Side-chain changes in an antibody Fv modelled against a Lactobacillus bacteriocin immunity protein

The starting design was an antibody Fv whose heavy chain (HC) lay along a helix of a Lactobacillus bacteriocin immunity protein, while its light chain (LC) met the adjoining loop. All structures and binding effects described here were predicted by computation, not measured.

Target sequence: MRLKQSLKEILEKVTLKNEAEQDLVNQAIVELDKGEYEPKVQKQLRDAFNKLVLQGKISKEGLSFFEELSKPNFDVDLALSSMTWFN

Starting design: VH: QVQLVQSGAEVKKPGSSVKVSCKASGYTIIYGKMHWVRQAPGQGLEWMGWINPVNGKIQYNEKFKGRVTITADKSTSTAYMELSSLRSEDTAVYYCARSFNGFYYWGQGTTVTVSS VL: DIQMTQSPSSLSASVGDRVTITCKASQNIDNYLAWYQQKPGKAPKSLISSANTLQSGVPSRFSGSGSGTDFTLTISSLQPEDFATYFCQQDNNFTWTFGQGTKVEIK

Predicted starting complex, target first:
Amino acid sequence: MRLKQSLKEILEKVTLKNEAEQDLVNQAIVELDKGEYEPKVQKQLRDAFNKLVLQGKISKEGLSFFEELSKPNFDVDLALSSMTWFN
Amino acid sequence: QVQLVQSGAEVKKPGSSVKVSCKASGYTIIYGKMHWVRQAPGQGLEWMGWINPVNGKIQYNEKFKGRVTITADKSTSTAYMELSSLRSEDTAVYYCARSFNGFYYWGQGTTVTVSS
Amino acid sequence: DIQMTQSPSSLSASVGDRVTITCKASQNIDNYLAWYQQKPGKAPKSLISSANTLQSGVPSRFSGSGSGTDFTLTISSLQPEDFATYFCQQDNNFTWTFGQGTKVEIK
């Protein structure tokens, strides 16, 4: 049986060492608190991390998070993972 | 641009508590972690902890464990640091600091004097 | 905890001198190192983040280098306004630790 969490619930468990990357996660949580549409927020967050990747400014943790964020079943697959930056 | 404005100077007796506030202005949404740092007279900088005001996660310096409480109020863009069981060694300037666009911005400092 | 050791603790220099301050971490911190300037009675001012990235508005005579455990702040030609105390800081492991500071004094 798969557990489904809201995007906000998942992002609240994300802890990245890089403060600029964590600021992006925090901004996404704030947008969700305002009632913004989850798929839109997820896309915006993915796009922000992709900019860091293209600029060569992404940390190892940030890259791992970006890869998970880009998966089709992000909310379920991450909940089952053992990623160090997740909860 | 981000500005951090701290509460005013305090004179306290040993054994009491102090609560310092740090209000963010010029950018109304708190996104980043708020750090607290102190500096005793003639000494270096000592990190006390941080709060992530968005998800409520907190990290304390073990040195202050049990005496420091860091909180935040998102609705007022204000963070707080409370230090209890004050001793004369706690006399210092207390700073808040926050990241924005990859750089750190500091409040003006709050002088706390602990004397009998 | 990650300990940061600065050297020297103080130095005397003249306007126009090249000044070099070093900072050593007790373990690998990649490029998670910042440099700060502090003048008496003032809050620290950020100079450099990520070991070598100059903050906007900081003069180009300031530069940072290094990675891993050994880091350097260089002032290529010291100016009168540069007499201050300089701190390094690591932010690699969710905690902050600071070097003990380097006081740059006028000779």

Numbering runs sequentially along each chain, and residues without an HC or LC label belong to the target. HC K33 formed a salt bridge with E19, which also hydrogen-bonded to HC H35, S99 and Y104. Further along the helix, HC Y31, N52 and V54 surrounded N26, and HC I29, Y31 and V54 covered V30. HC N55 and K57 reached E12, K13 and T15, while LC F94 rested on the loop from T15 to K17. Each variant was built on and compared with the best design so far, called the template.

(1) Relative to the starting design, the Fv carrying HC G32A/K33R showed a predicted gain in affinity. In CDR-H1, HC R33 stayed against E19 and, although the salt bridge was absent from this model, added a hydrogen bond to the L16 backbone. Arginine's broad guanidinium group may suit a site offering both an acid and backbone carbonyls. HC A32, like the glycine, only grazed D23, and HC S99 lost its bond to that residue. The changes were not tested separately, and both entered the template.

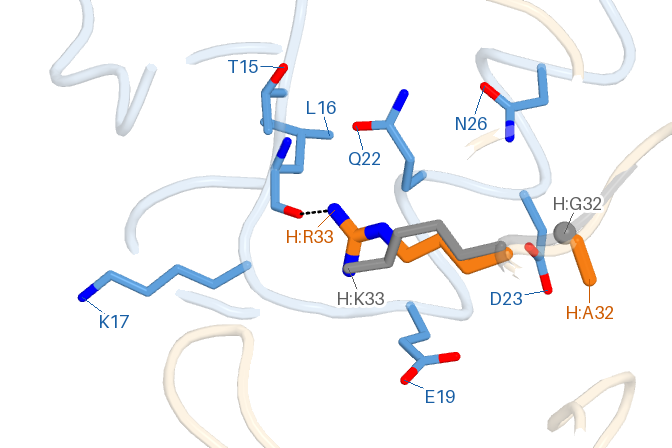
HC G32A/K33R near target L16, E19 and D23, with old side chains in gray, new ones in orange and target residues in blue. In every panel, a dashed line is a polar contact in that particular model; the text counts only contacts that most of the models share.

(2) LC N93S merited a look, as it improved predicted binding. Asparagine and serine at this CDR-L3 position both merely brushed K17, so the contacts did not explain the gain. The serine was carried forward.

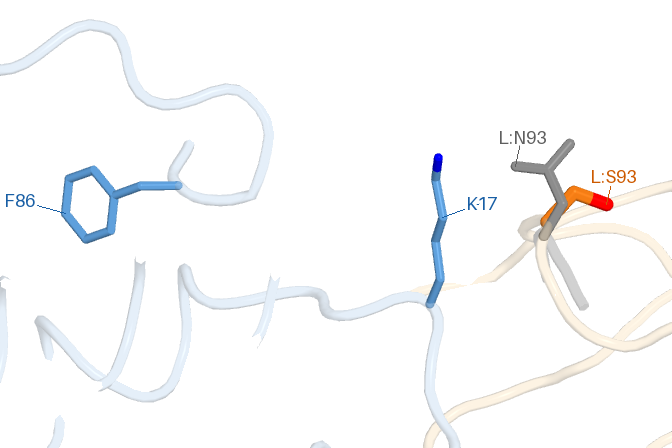
LC N93S with target K17 and F86.

(3) LC D91L left the Fv a much weaker binder in the prediction. The CDR-L3 aspartate had made marginal contact with K17, and the leucine made no lasting contact with the target, while HC Y104 picked up a hydrogen bond to E19. These small differences did not account for so large a loss. The template was unchanged.

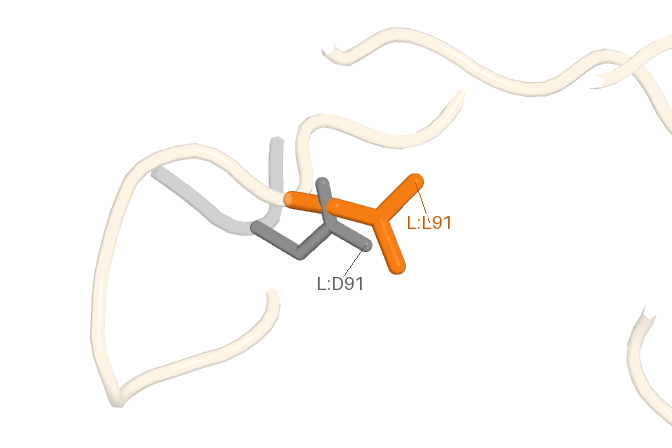
LC D91L, with no target residue near enough to be drawn.

(4) Carrying HC R33L, the modelled complex appeared far less stable than the template. In the template model, the arginine bonded to the L16 backbone, lay against Q22 and did form a salt bridge with E19. Leucine retained only nonpolar contact with E19. HC V54, HC K57 and LC F94 also lost contacts, despite gains by HC Y104 and LC Y32. This single change suggested that the site needed a long, charged hydrogen-bond donor, and the arginine stayed.

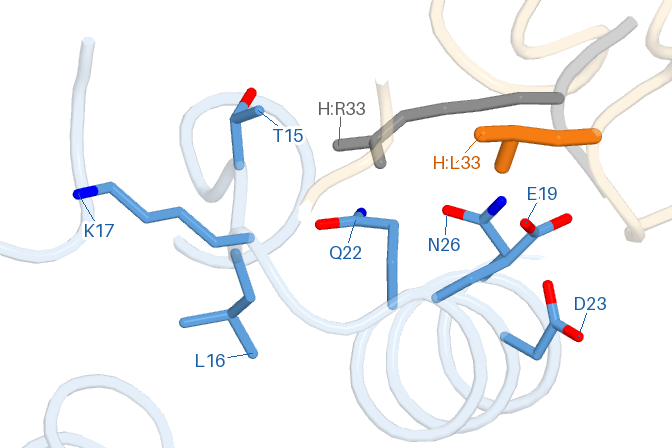
HC R33L with target L16, E19, Q22 and their neighbours.

(5) The HC R33Q/LC F94V variant was predicted to be by far the weaker binder. No reliable placement on the target emerged, so new contacts could not be assigned. Glutamine lacked the charge with which arginine had paired with E19, and valine offered less surface than the phenylalanine that had covered T15, L16 and K17. Either loss might have contributed, and neither change was kept.

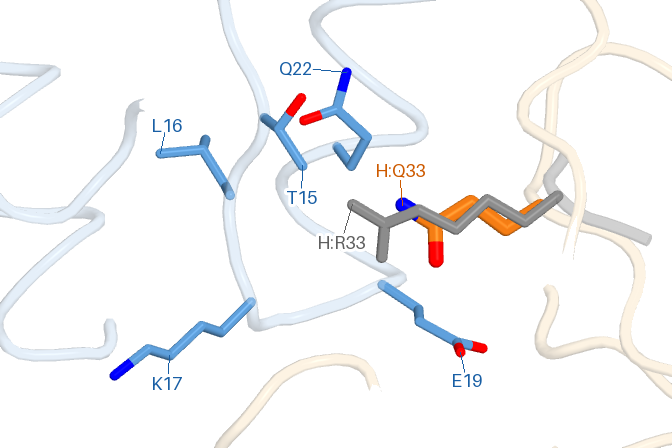
HC R33Q with target T15, L16, K17, E19 and Q22.

(6) Per the model, HC A32T/N52S probably lowered affinity sharply. Threonine pressed against D23, which alanine had only skimmed. In CDR-H2, the shorter serine lost the asparagine's hydrogen bond to N26. HC V54 left V30 and HC K57 released the K13 backbone, although HC Y104 and LC Y32 gained contacts. Crowding at D23 and the missing amide were both plausible causes. The template was retained.

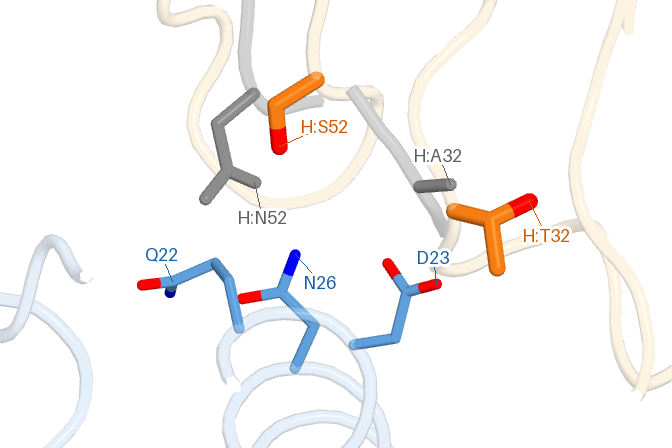
HC A32T/N52S with target Q22, D23 and N26.

(7) Compared with the template, the Fv bearing HC W50F/S99A showed a large predicted loss of affinity. The CDR-H2 tryptophan had lightly touched T15, whereas phenylalanine made no consistent contact. In CDR-H3, alanine sat against E19 but lacked the hydroxyl that serine had held near E19 and D23. HC K57 lost its bond to T15 and LC F94 left L16, while LC Y32 reached N18, K57 and I58, hinting at a shifted pose. Both changes were dropped.

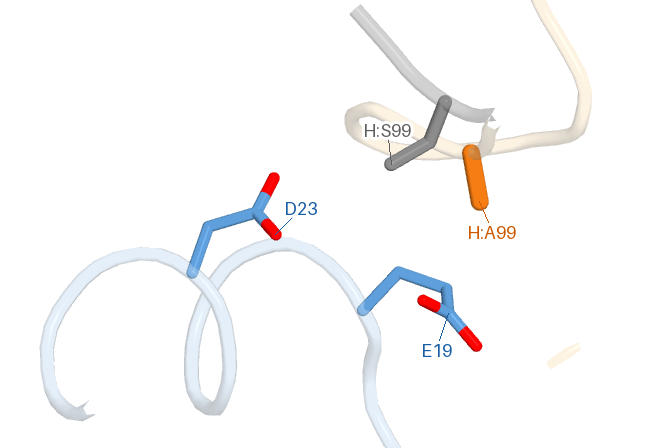
HC S99A with target E19 and D23.

(8) HC Y31E/N52E merited a look, as it greatly impaired predicted binding. The CDR-H1 tyrosine had spanned N26, Q27 and V30 and bonded to N26 through its backbone, but glutamate kept only the V30 contact. HC E52 preserved the hydrogen bond to N26, while HC V54 lost touch with V30. Removing the ring, or adding two acids near an already acidic helix, may have been responsible. The template stood.

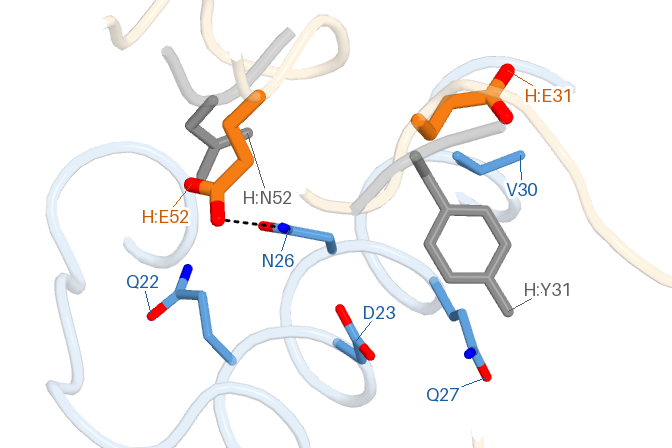
HC Y31E/N52E with target D23, N26, Q27 and V30.

(9) HC R33Y/V54L made the Fv a far weaker predicted binder, and its position on the target was uncertain. Tyrosine could not reproduce the arginine's salt bridge with E19, and leucine added bulk where the CDR-H2 valine had fitted against N26, I29 and V30. The result agreed with the earlier replacements of HC R33, so it said little about the leucine itself. Neither change was adopted.

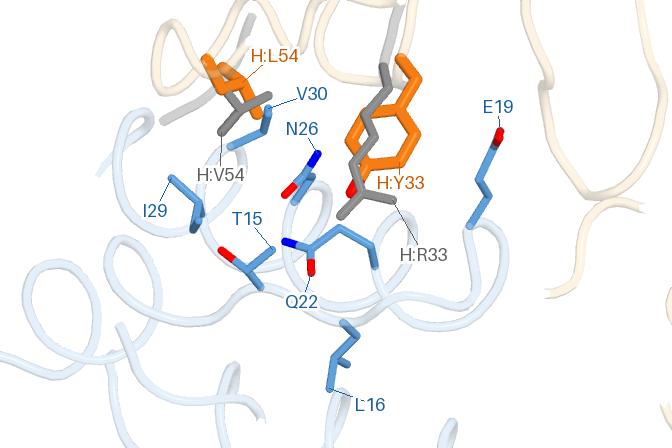
HC R33Y/V54L with target L16, E19, Q22, N26, I29 and V30.

(10) With HC Y104F/LC S93D, the computed complex appeared about as stable as the template. The CDR-H3 phenylalanine gave up the tyrosine's contact with E19, and the aspartate did not engage K17 despite their opposite charges. LC Y32 and LC N92 made new contacts with K17, which may have compensated. The template remained as it was.

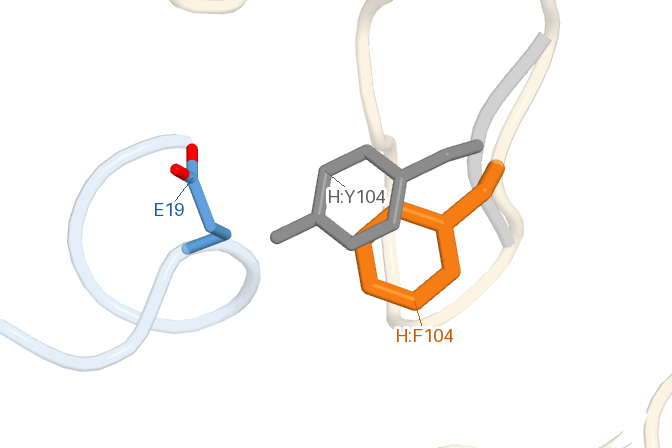
HC Y104F with target E19.

(11) The LC F94Q variant was, by prediction, much the weaker binder. Glutamine still touched K17 but no longer covered T15 or L16. With no accompanying change, the result implied that this loop favored a broad nonpolar face over a flexible polar side chain. The phenylalanine was kept.

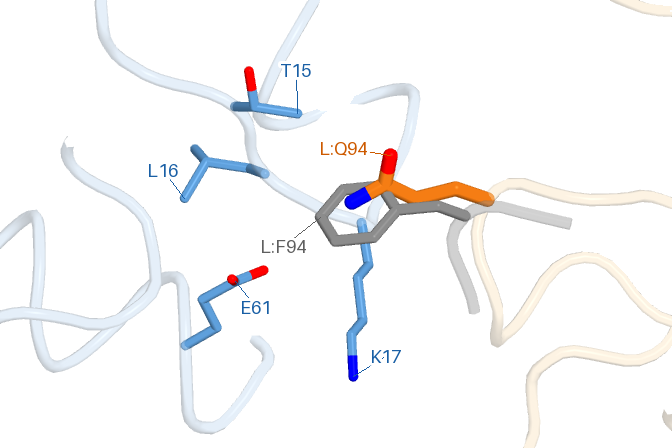
LC F94Q with target T15, L16, K17 and E61.

(12) According to the model, LC N52S/D91Y probably boosted affinity. LC position 52, in CDR-L2, was out of contact before and after, and the tyrosine lost the aspartate's faint contact with K17. The gain therefore had no evident source at the interface. Set beside LC D91L, it indicated that the aspartate was dispensable but that the choice of replacement could matter. Both changes joined the template.

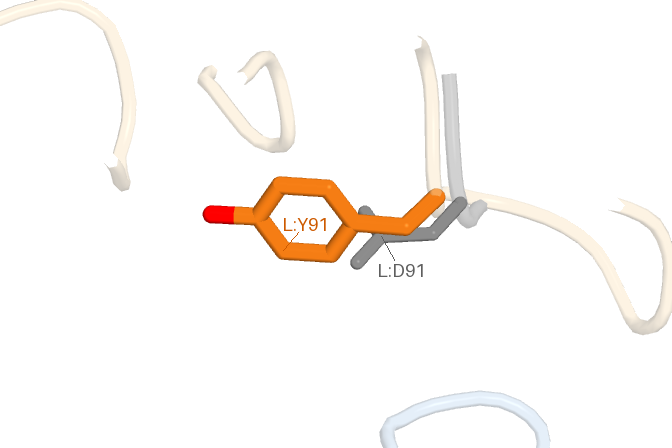
LC D91Y, with no target residue within drawing range.

(13) Against the template, the Fv carrying HC I29F/Y104N showed a computed gain in affinity. HC I29 no longer held V30 in this template and HC Y104 only grazed E19, and neither replacement made persistent contact. Nearby, however, HC Y27 gained a hydrogen bond to D23, the HC I30 backbone bonded to N26, and HC S99 settled against E19. HC Y31 lay less closely against N26, as did HC R33 and H35 against E19. The benefit may have come indirectly from a reseated CDR-H1. Both changes were carried forward.

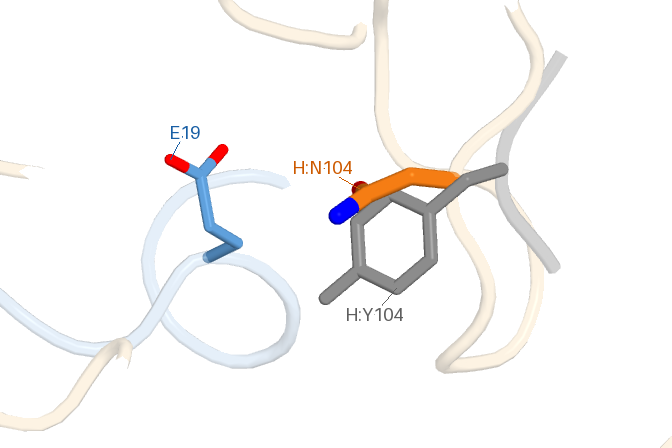
HC Y104N with target E19.

(14) HC Y27I/A32L merited a look, as it severely weakened modelled binding. Isoleucine, having no hydroxyl, lost the tyrosine's hydrogen bond to D23, and leucine placed a bulky nonpolar group against that same acid. The HC I30 backbone bond to N26 disappeared, although HC R33 and H35 regained close contact with E19. As with HC A32T, crowding was possible, but neither enlargement was tested alone. The template was preserved.

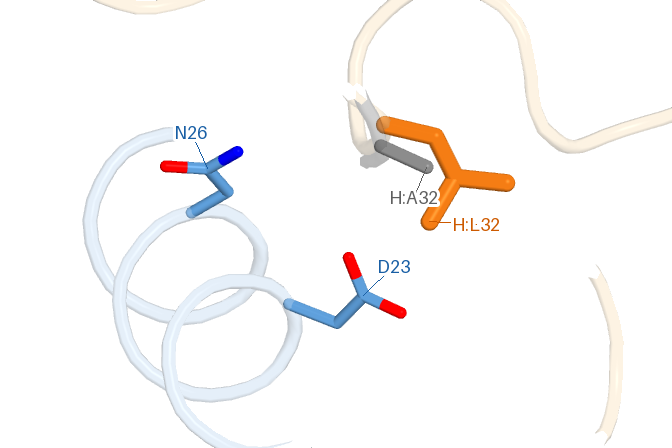
HC A32L with target D23 and N26.

(15) LC N92E left the Fv about an equally good binder in the prediction. The CDR-L3 glutamate formed a salt bridge with K17, which asparagine had scarcely reached, but HC K57 lost its bond to the K13 backbone. That trade, or the cost of stripping water from two charges, may have cancelled any benefit. The change was not kept.

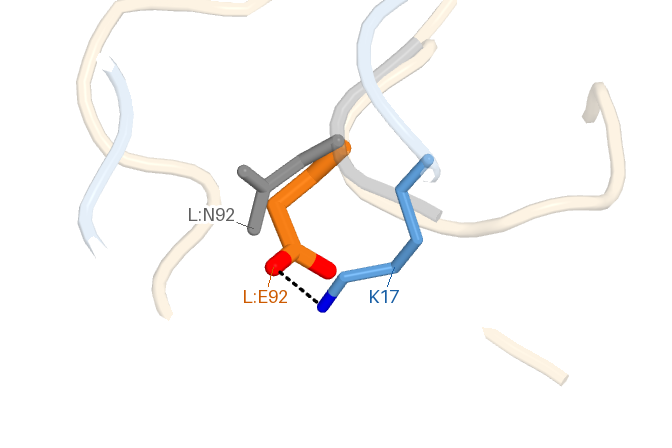
LC N92E with target K17.

The best design overall was variant 13, which carried HC I29F/G32A/K33R/Y104N and LC N52S/D91Y/N93S. It was predicted to bind far better than the starting design, with a confidently modelled interface.

Final design: VH: QVQLVQSGAEVKKPGSSVKVSCKASGYTFIYARMHWVRQAPGQGLEWMGWINPVNGKIQYNEKFKGRVTITADKSTSTAYMELSSLRSEDTAVYYCARSFNGFNYWGQGTTVTVSS VL: DIQMTQSPSSLSASVGDRVTITCKASQNIDNYLAWYQQKPGKAPKSLISSASTLQSGVPSRFSGSGSGTDFTLTISSLQPEDFATYFCQQYNSFTWTFGQGTKVEIK

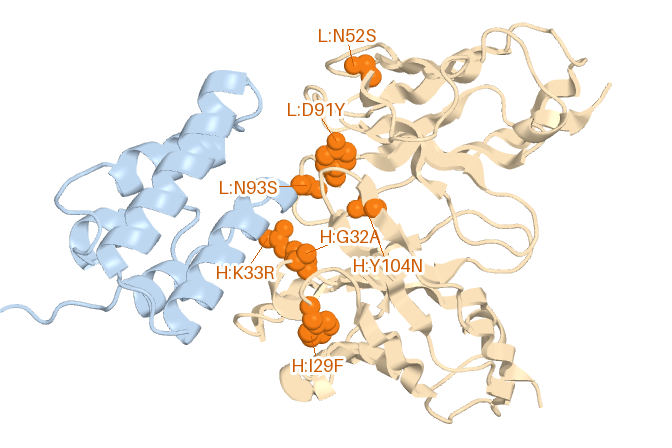
The final complex, with the target in pale blue, the Fv in pale orange and side chains differing from the start as orange spheres.

The predictions favored arginine at HC 33, pairing with E19 and bonding to the L16 and K17 backbone, with HC H35 also bonding to E19. They favored an aromatic face at LC 94 over T15 to K17. Along the helix, the preferred design offered the HC Y27 hydroxyl to D23, the HC N52 amide and HC I30 and Y31 backbones to N26, and nonpolar surface from HC I30, Y31 and V54 to I29 and V30. HC N55 and K57 held the edge at E12, K13 and T15.

The clearest things to avoid were an uncharged residue at HC 33, loss of the LC 94 ring, and leucine at LC 91. Paired changes argued more tentatively against exceeding alanine's size at HC 32, placing acids at HC 31 and 52, or trimming HC W50 and S99. An added salt bridge to K17 brought no predicted advantage, whereas several gains came from positions with little or no direct contact.